Designing a nanobody against an HxlR-type helix-turn-helix protein

The target is an HTH hxlR-type domain-containing protein from Lactobacillales.

Target sequence: MKREGTVMMEQQNQAKLCDKFVATFDILGRKWNGLIIESLLLAGPQRFKDLATRVEACSDRVLVERLKELERANILERKVGLESSRAIYQLTQRGEAMRPVMRSIHEWADEYNH

Starting nanobody: EVQLVESGGGVVQPGGSLRLSCAASGFTVSSANMYWYRQAAGIERELIASISPEGYTFYVDSVKGRFTISRDNSENTMYLQMNSLRAEDTGLYYCAAAPTTKHYISPLYWGQGTLVTVSS

A model of the two together, with the target as the first chain:
């Protein structure tokens, strides 16, 4: 009979969320993080004030905190060039890898949000 | 149509130098975020260098001080100057581009890759 195979499949497919997916939404589920990532994907490396302009409803204090959190998560990095006194924020490879995810979110939003 | 064509790969001794080129068409390199990735056998493709439309450059630690990204807007071409090459730099090198836009996130466009082999 097929009961052992079915039980094994059910145990493997129980309704527990994947730990990796949960960790992803610890990042994307924080208010502003998705918009910060989107701004960097749209326009590339930016100064703090460029990000603050695009994510305009986010206060500067909160934006500073979110950028530090995203840096600790290795989604972006902060660089200070020798020719500029201002910090530049850039996505890491891990952050750039979110490009297709953010594109899909944008496509869904374009179709279903009115 | 966006196209990227890498060239300049080859075999070189440890400590040697190579210059990779990425000729672009269908967009202007000065209006895109431009990237170099590499892929060693059995390893996922890794980002190693980038240059923004404004000219901001970034490098991963393993290549800092040895590799230099640049572009020539009149030739619509991006470059990677690779100095002090090591055996671990061996791999397939890809250029990639994300043209900047106002309204939506561009896909990442890829070249076909050029092979760099560092061996005696």
């Amino acid at each position: 009979m097929k009961r052992e195979g079915t039980v094994m499949m059910e145990q493997q497919n129980q309704a527990k969320l994947c730990d990796k997916f949960v960790a992803t939404f610890d990042i994307l589920g924080r208010k502003w993080n998705g918009l910060i990532i989107e701004s960097l994907l749209l326009a590339g490396p930016q100064r703090f004030k460029d990000l603050a302009t695009r994510v305009e409803a986010c206060s500067d204090r909160v934006l500073v905190e979110r950028l530090k959190e995203l840096e600790r998560a290795n989604i972006l990095e902060r660089k200070v060039g020798l020719e500029s006194s201002r910090a530049i924020y850039q996505l890491t490879q891990r952050g750039e890898a979110m490009r297709p995810v953010m594109r899909s979110i944008h496509e869904w939003a374009d179709e279903y949000n009115h | 149509e966006v196209q990227l064509v890498e060239s300049g790969g080859g075999v070189v001794q440890p400590g040697g130098s190579l210059r990779l080129s990425c000729a672009a068409s269908g967009f202007t390199v000065s209006s895109a975020n431009m990237y170099w990735y590499r892929q060693a056998a059995g390893i996922e493709r890794e980002l190693i260098a980038s240059i923004s439309p404004e000219g901001y450059t970034f490098y991963v630690d393993s290549v800092k001080g040895r590799f230099t990204i640049s572009r020539d807007n009149s030739e619509n071409t991006m470059y990677l100057q690779m100095n002090s090459l090591r055996a671990e730099d061996t791999g397939l090198y890809y250029c990639a581009a994300a043209p900047t836009t106002k309204h939506y996130i561009s896909p990442l466009y890829w070249g076909q890759g050029t092979l760099v082999t560092v061996s005696s």

The target site includes helical stretches bearing Glu38 to Ala43 and Gln93 to Asp110, a loop around Pro45, and strand residues Glu77, Lys79, Ile88 and Gln90. Numbering is sequential along each chain.

All structures and binding outcomes here are computational estimates, and none has been measured. Each trial makes swaps in the template, the best nanobody so far.

1. What does p.Phe58Asn/p.Tyr104Arg/p.Ile105Val/p.Pro107Lys do? Binder Phe58 rests on target Gln90, Tyr104 grazes target Leu42 and His106, Ile105 nestles among target Glu38, Leu41, Leu42, Arg99, Met102 and Arg103, and Pro107 meets target Arg103. Predicted binding is much stronger, and this becomes the template. Asn58 hydrogen-bonds to target Glu77 and Lys79, while Arg104 hydrogen-bonds to target His106 and forms a salt bridge with target Asp110. Val105 loses only target Met102, and Lys107 keeps target Arg103. The new polar links plausibly help, though no swap is isolated.

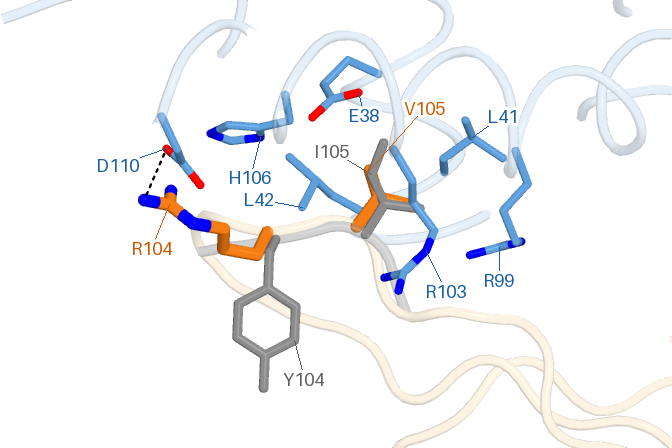
The p.Ile105Val/p.Tyr104Arg swaps, with old side chains gray, new ones orange, and target residues including Leu42, His106 and Asp110 blue. Throughout, dashed lines are the polar contacts of just the one model drawn; the description keeps to bonds found in a majority of the models.

2. How does p.Asn58Arg/p.Ala98Glu/p.Ser106Gln fare? In CDR2, binder Asn58 bonds to target Glu77 and Lys79; in CDR3, Ala98 brushes target Arg99 and Ser106 makes a backbone hydrogen bond to it. The variant is expected to be a far weaker binder, with no reliable model of the complex. Repulsion between Arg58 and target Lys79 may contribute.

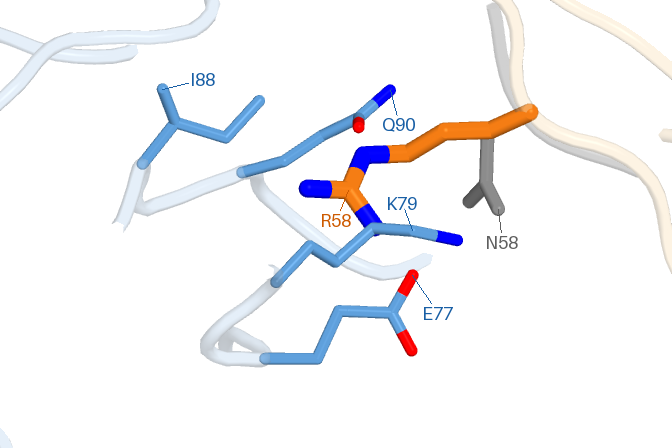
The p.Asn58Arg swap overlaid on the template's pose, beside target Glu77, Lys79 and Gln90.

3. What follows from p.Tyr56Arg/p.Asn58Asp/p.His103Phe/p.Leu108Gln? Binder Tyr56 lies against target Pro45 and Ile88, Asn58 bonds to the target's strands, and His103 and Leu108 make only glancing contact. Predicted binding is much weaker, and the placement is uncertain. Arginine may be a poor substitute for an aromatic ring on that nonpolar patch.

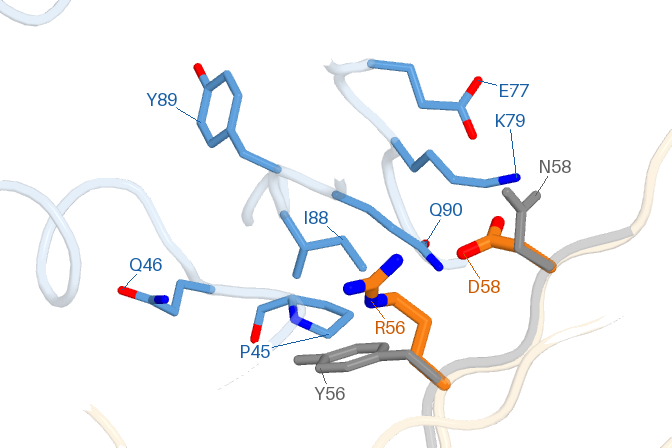
The p.Asn58Asp/p.Tyr56Arg swaps on the template's pose, near target Pro45, Lys79 and Ile88.

4. What about p.Tyr35Trp/p.Ser52Thr/p.Pro99Phe/p.Arg104Gly? Binder Tyr35 hydrogen-bonds to target Glu96, Ser52 touches target Pro45, Pro99 has no lasting partner, and Arg104 pairs with target Asp110. The set is predicted to impair binding greatly and yields no dependable complex. Losing the tyrosine hydroxyl and the arginine's charge could remove two polar anchors.

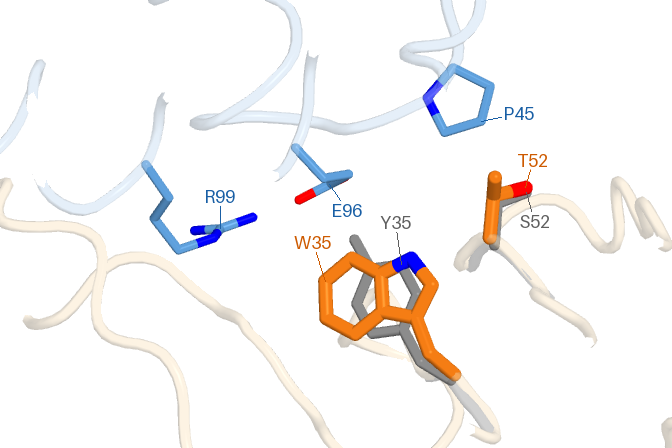
The p.Tyr35Trp/p.Ser52Thr swaps on the template's pose, with target Pro45, Glu96 and Arg99.

5. Where does p.Asn33Leu/p.Asn58Lys/p.His103Arg/p.Ser106Thr lead? Binder Asn33 skims target Ala43 to Pro45, Asn58 bonds to target Glu77 and Lys79, His103 grazes the target's helices, and Ser106 bonds to target Arg99. The variant is predicted to bind far more weakly, its contacts unresolved. Lys58 could repel target Lys79, but four swaps obscure the cause.

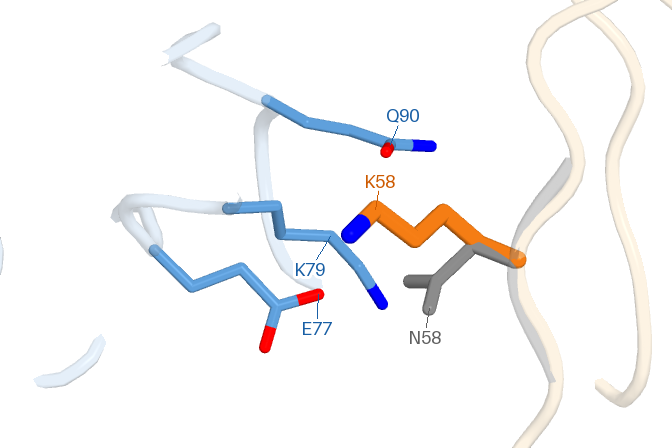
The p.Asn58Lys swap on the template's pose, facing target Glu77, Lys79 and Gln90.

6. Does p.Ser50Asp/p.Thr101Val/p.Arg104Ser/p.Ser106Thr help or hurt? The old binder residues hydrogen-bond to target Gln90, Leu42, His106 and Arg99, respectively. The result is far inferior by the score and cannot be placed reliably. Ser104 cannot form a salt bridge, and Asp50 may bury a charge; either could matter.

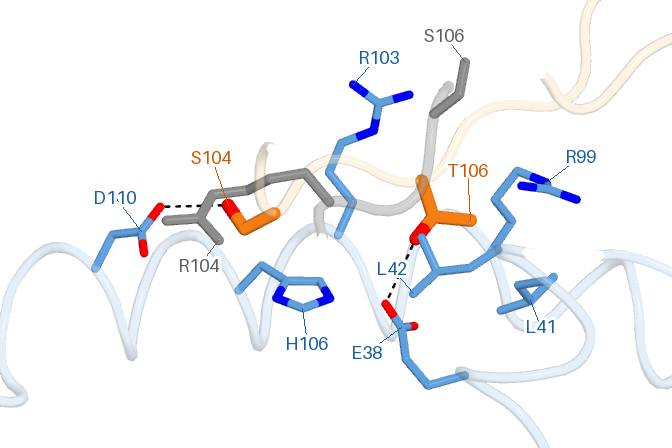
The p.Arg104Ser/p.Ser106Thr swaps with target Arg99, His106 and Asp110.

7. What happens with p.His103Arg/p.Val105Asn/p.Ser106Gly/p.Lys107Pro, all in CDR3? Binder His103 brushes the target's helices, Val105 sits against target Leu41 and Leu42, Ser106 bonds to target Arg99, and Lys107 leans on target Arg103. Predicted binding is much weaker, without a trustworthy structure. Polar asparagine probably suits the leucines poorly, while glycine and proline may reshape the loop.

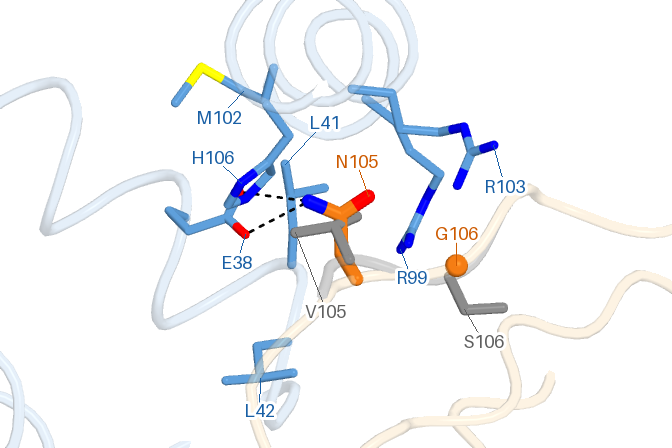
The p.Val105Asn/p.Ser106Gly swaps among target Leu41, Leu42 and Arg99.

8. How does p.Asn33Leu/p.Thr57Ile/p.Ser106Thr compare? Binder Asn33, in CDR1, skims target Ala43 to Pro45, Thr57 has no regular partner, and Ser106 bonds to target Arg99. The variant is predicted to bind more tightly and becomes the template. Leu33 settles against target Gly44, Thr106 retains the backbone bond, and Ile57 remains unengaged, while binder Thr100 leaves target Ala43. Better loop packing may explain the gain. Two of these swaps also appear in trial 5, casting suspicion on Lys58 or Arg103 in that binder.

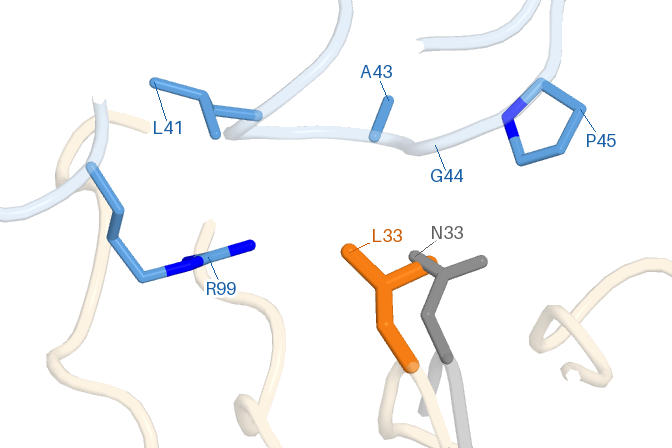
The p.Asn33Leu swap beside target Ala43, Gly44 and Pro45.

9. What comes of p.Leu33Asn/p.Arg104Tyr/p.Thr106Gly/p.Lys107Asn? These binder positions engage target Gly44, Asp110, Arg99 and Arg103, respectively. The variant is expected to be a much weaker binder. Tyr104 touches target His106 without the hydrogen bond or salt bridge, and Asn33 and Gly106 make only faint contact. Target Arg103 still meets binder Asn107 but loses its packing with Val105, and binder Leu108 gains target Arg99. The lost polar links likely outweigh that gain.

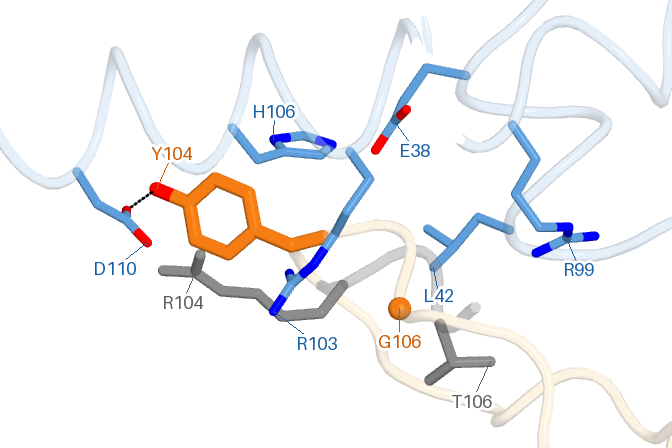
The p.Arg104Tyr/p.Thr106Gly swaps near target Arg99, His106 and Asp110.

10. What is the effect of p.Leu33Ile/p.Tyr59Pro/p.Val105Leu? Binder Leu33 touches target Gly44, Tyr59 grazes target Lys79, and Val105 sits between the target's helices. The result is far inferior by the score. Ile33 adds target Ala43, Leu105 reaches target Met102, and binder Asp61 pairs with target Lys79. However, Leu105 lacks the backbone bond to target Arg103, and Asn58 loses its bond to target Lys79. Proline may distort the binder's strand, or leucine may shift CDR3.

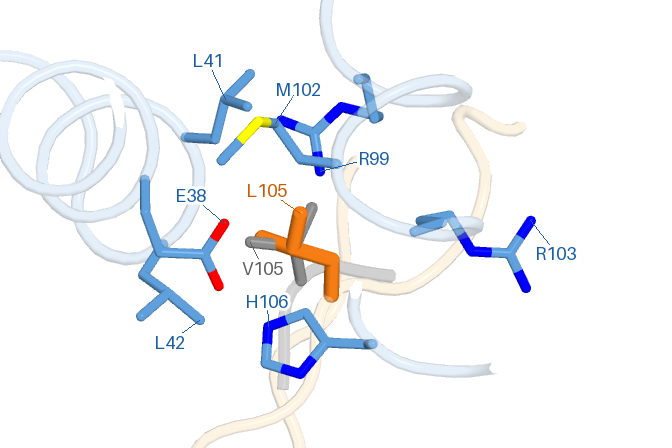
The p.Val105Leu swap among target Leu41, Leu42, Met102 and Arg103.

11. How does binding respond to p.Ala98Glu/p.Thr101Trp/p.Leu108Tyr? Binder Ala98 and Leu108 brush target Arg99, and Thr101 now just grazes target Leu42. Predicted binding is much weaker, with no credible placement. Such light contacts do not explain the loss, though larger side chains might crowd CDR3.

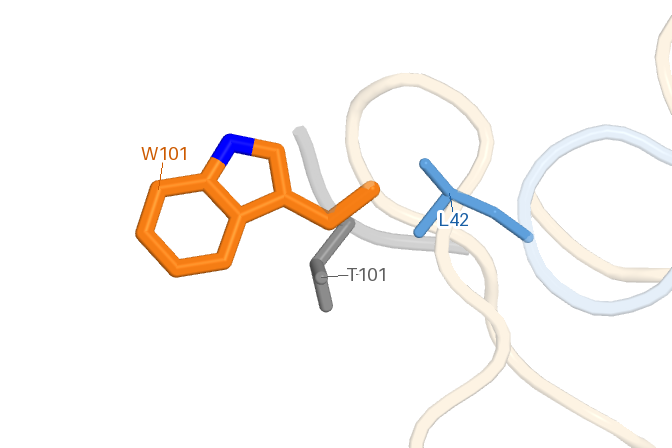
The p.Thr101Trp swap on the template's pose, next to target Leu42.

12. What does p.Asn58His/p.Arg104Val/p.Val105Tyr/p.Leu108Glu bring? Binder Asn58 bonds to target Lys79, Arg104 pairs with target Asp110, Val105 contacts the target's leucines, and Leu108 skims target Arg99. The swaps are predicted to impair binding severely, leaving the geometry uncertain. Val104 cannot keep the salt bridge, and Tyr105 may be too bulky.

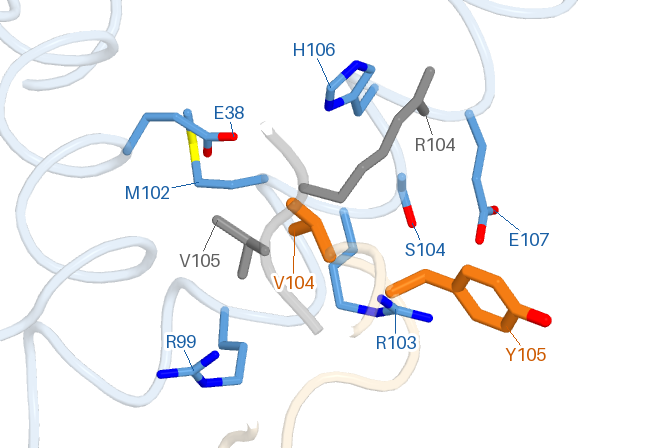
The p.Val105Tyr/p.Arg104Val swaps on the template's pose, by target Met102, Arg103 and His106.

13. And p.Asn58Arg/p.His103Ser/p.Thr106Ser/p.Lys107Pro? Binder Asn58 and Thr106 bond to target Lys79 and Arg99, respectively, His103 brushes target Leu42 and His106, and Lys107 meets target Arg103. The variant is predicted to bind far more weakly, in no settled orientation. Positive charge beside target Lys79 is again a suspect, though never tested alone.

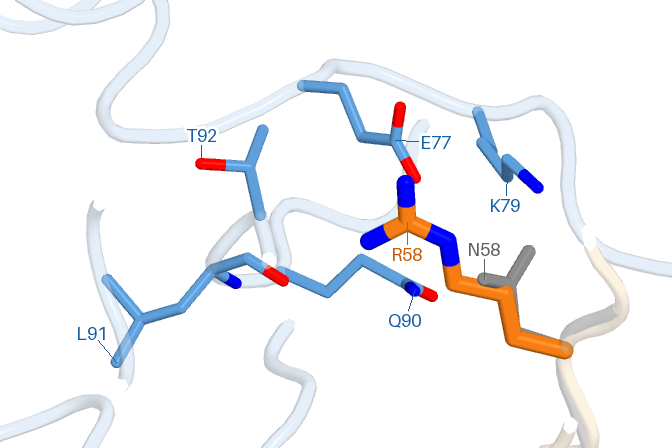
The p.Asn58Arg swap on the template's pose, near target Glu77, Lys79 and Gln90.

14. How does p.Leu33Glu/p.Tyr35Arg/p.Arg104Val turn out? Binder Leu33 rests on target Gly44, Tyr35 bonds to target Glu96, and Arg104 holds target His106 and Asp110. Predicted binding is much weaker, and new contacts cannot be assigned. Although Arg35 complements target Glu96 in charge, lost CDR1 packing and the missing salt bridge may dominate.

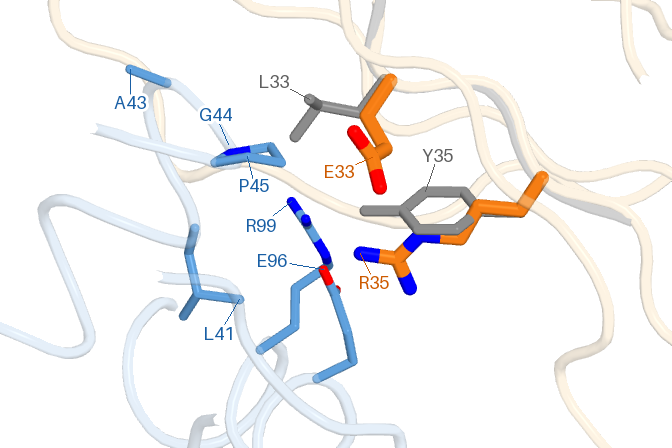
The p.Leu33Glu/p.Tyr35Arg swaps on the template's pose, with target Gly44 and Glu96.

15. What results from p.Ser52Ile/p.Lys102Glu/p.Val105Asp/p.Lys107Trp? Binder Ser52 meets target Pro45, Lys102 grazes target Leu42, Val105 lies against the target's leucines, and Lys107 touches target Arg103. The variant is far inferior by the score and lacks a reliable arrangement. Burying charged Asp105 against leucines is probably costly.

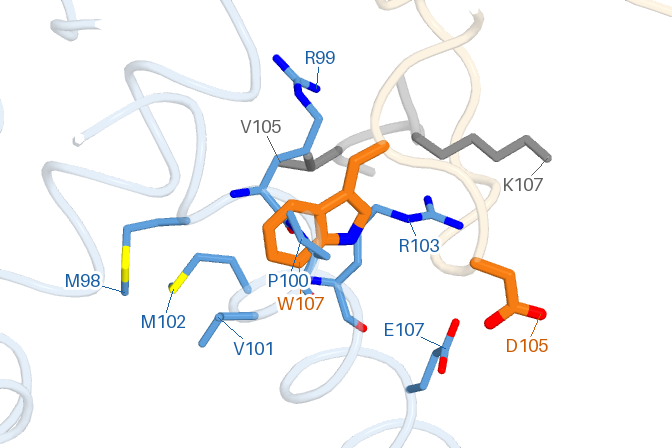
The p.Lys107Trp/p.Val105Asp swaps on the template's pose, beside target Arg99, Met102 and Arg103.

16. Which way does p.Thr100Val/p.Lys102Phe/p.Val105Glu/p.Thr106Gln go? Binder Thr100 and Lys102 skim target Leu42, Val105 occupies the pocket between the helices, and Thr106 bonds to target Arg99. The variant is expected to be a much weaker binder. Glu105 all but leaves the target, and Gln106 moves in, hydrogen-bonding to target Glu38 and Arg99. Binder Arg104 loses target His106, and binder Arg45 its bond to target Gln93. The pocket seems to reject the charge, shifting the loop.

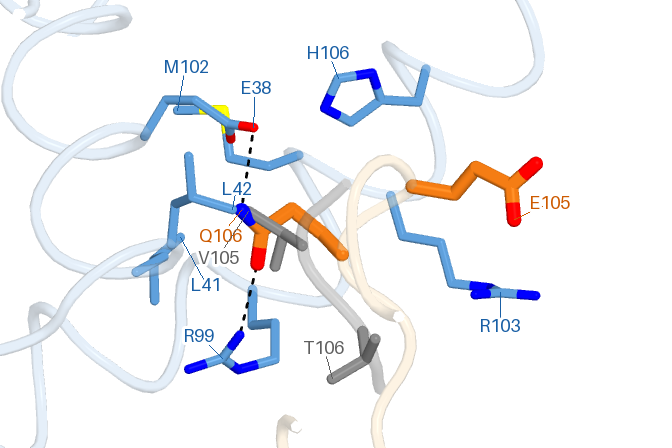
The p.Thr106Gln/p.Val105Glu swaps among target Glu38, Leu41, Arg99 and Arg103.

17. What happens when p.Asn58Phe/p.Val105Ile/p.Thr106Ser/p.Lys107Pro restores four starting residues? In the template, these positions contact target Lys79, the leucines, Arg99 and Arg103, respectively. Predicted binding is far weaker, with no dependable complex. Phe58 cannot make asparagine's side-chain hydrogen bond, but that hardly explains everything, since the starting nanobody docks with all four residues.

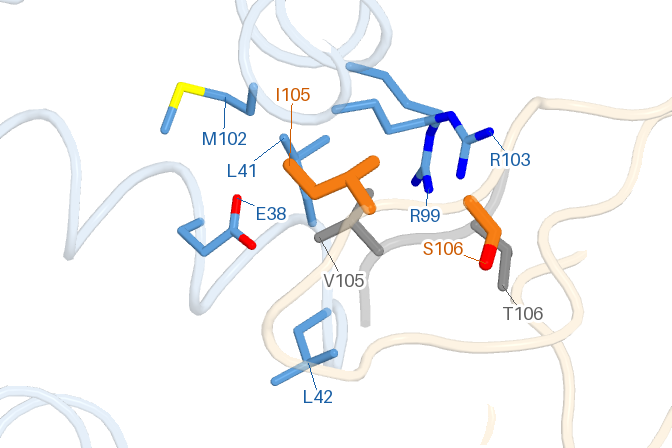
The p.Val105Ile/p.Thr106Ser swaps on the template's pose, with target Leu41, Leu42 and Arg99.

The best design is the template from trial 8, carrying p.Asn33Leu/p.Thr57Ile/p.Phe58Asn/p.Tyr104Arg/p.Ile105Val/p.Ser106Thr/p.Pro107Lys. It is predicted to bind much more tightly than the start, with a confidently modelled interface.

Final nanobody: EVQLVESGGGVVQPGGSLRLSCAASGFTVSSALMYWYRQAAGIERELIASISPEGYINYVDSVKGRFTISRDNSENTMYLQMNSLRAEDTGLYYCAAAPTTKHRVTKLYWGQGTLVTVSS

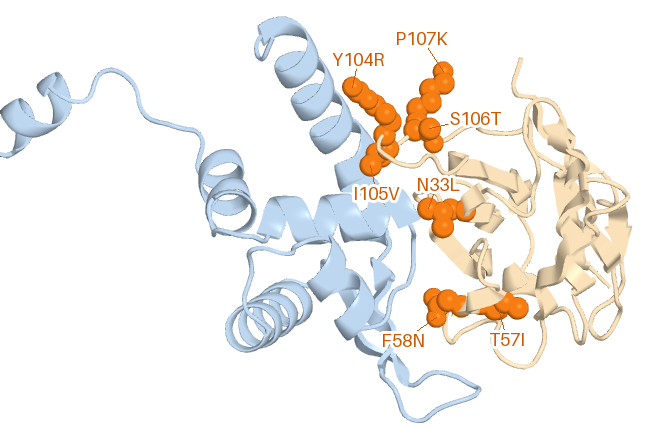
The final complex, with the target pale blue, the binder pale orange, and side chains that differ from the start as orange spheres.

The predictions favor a CDR3 with compact, nonpolar Val105 against target Leu41 and Leu42, positive Arg104 reaching target His106 and Asp110, and backbone hydrogen bonds from binder positions 105 and 106 to target Arg103 and Arg99. Elsewhere they favor neutral, polar Asn58 beside target Lys79 and nonpolar Leu33 on target Gly44. The best design also keeps Tyr35 on target Glu96, Tyr56 on target Pro45 and Ile88, and framework Arg45 and Leu47 on target Gln93. Because the swaps always come in groups, single-position lessons remain inferences, but the predictions disfavor charge at binder position 58, polar or bulky residues at 105, and the loss of arginine at 104.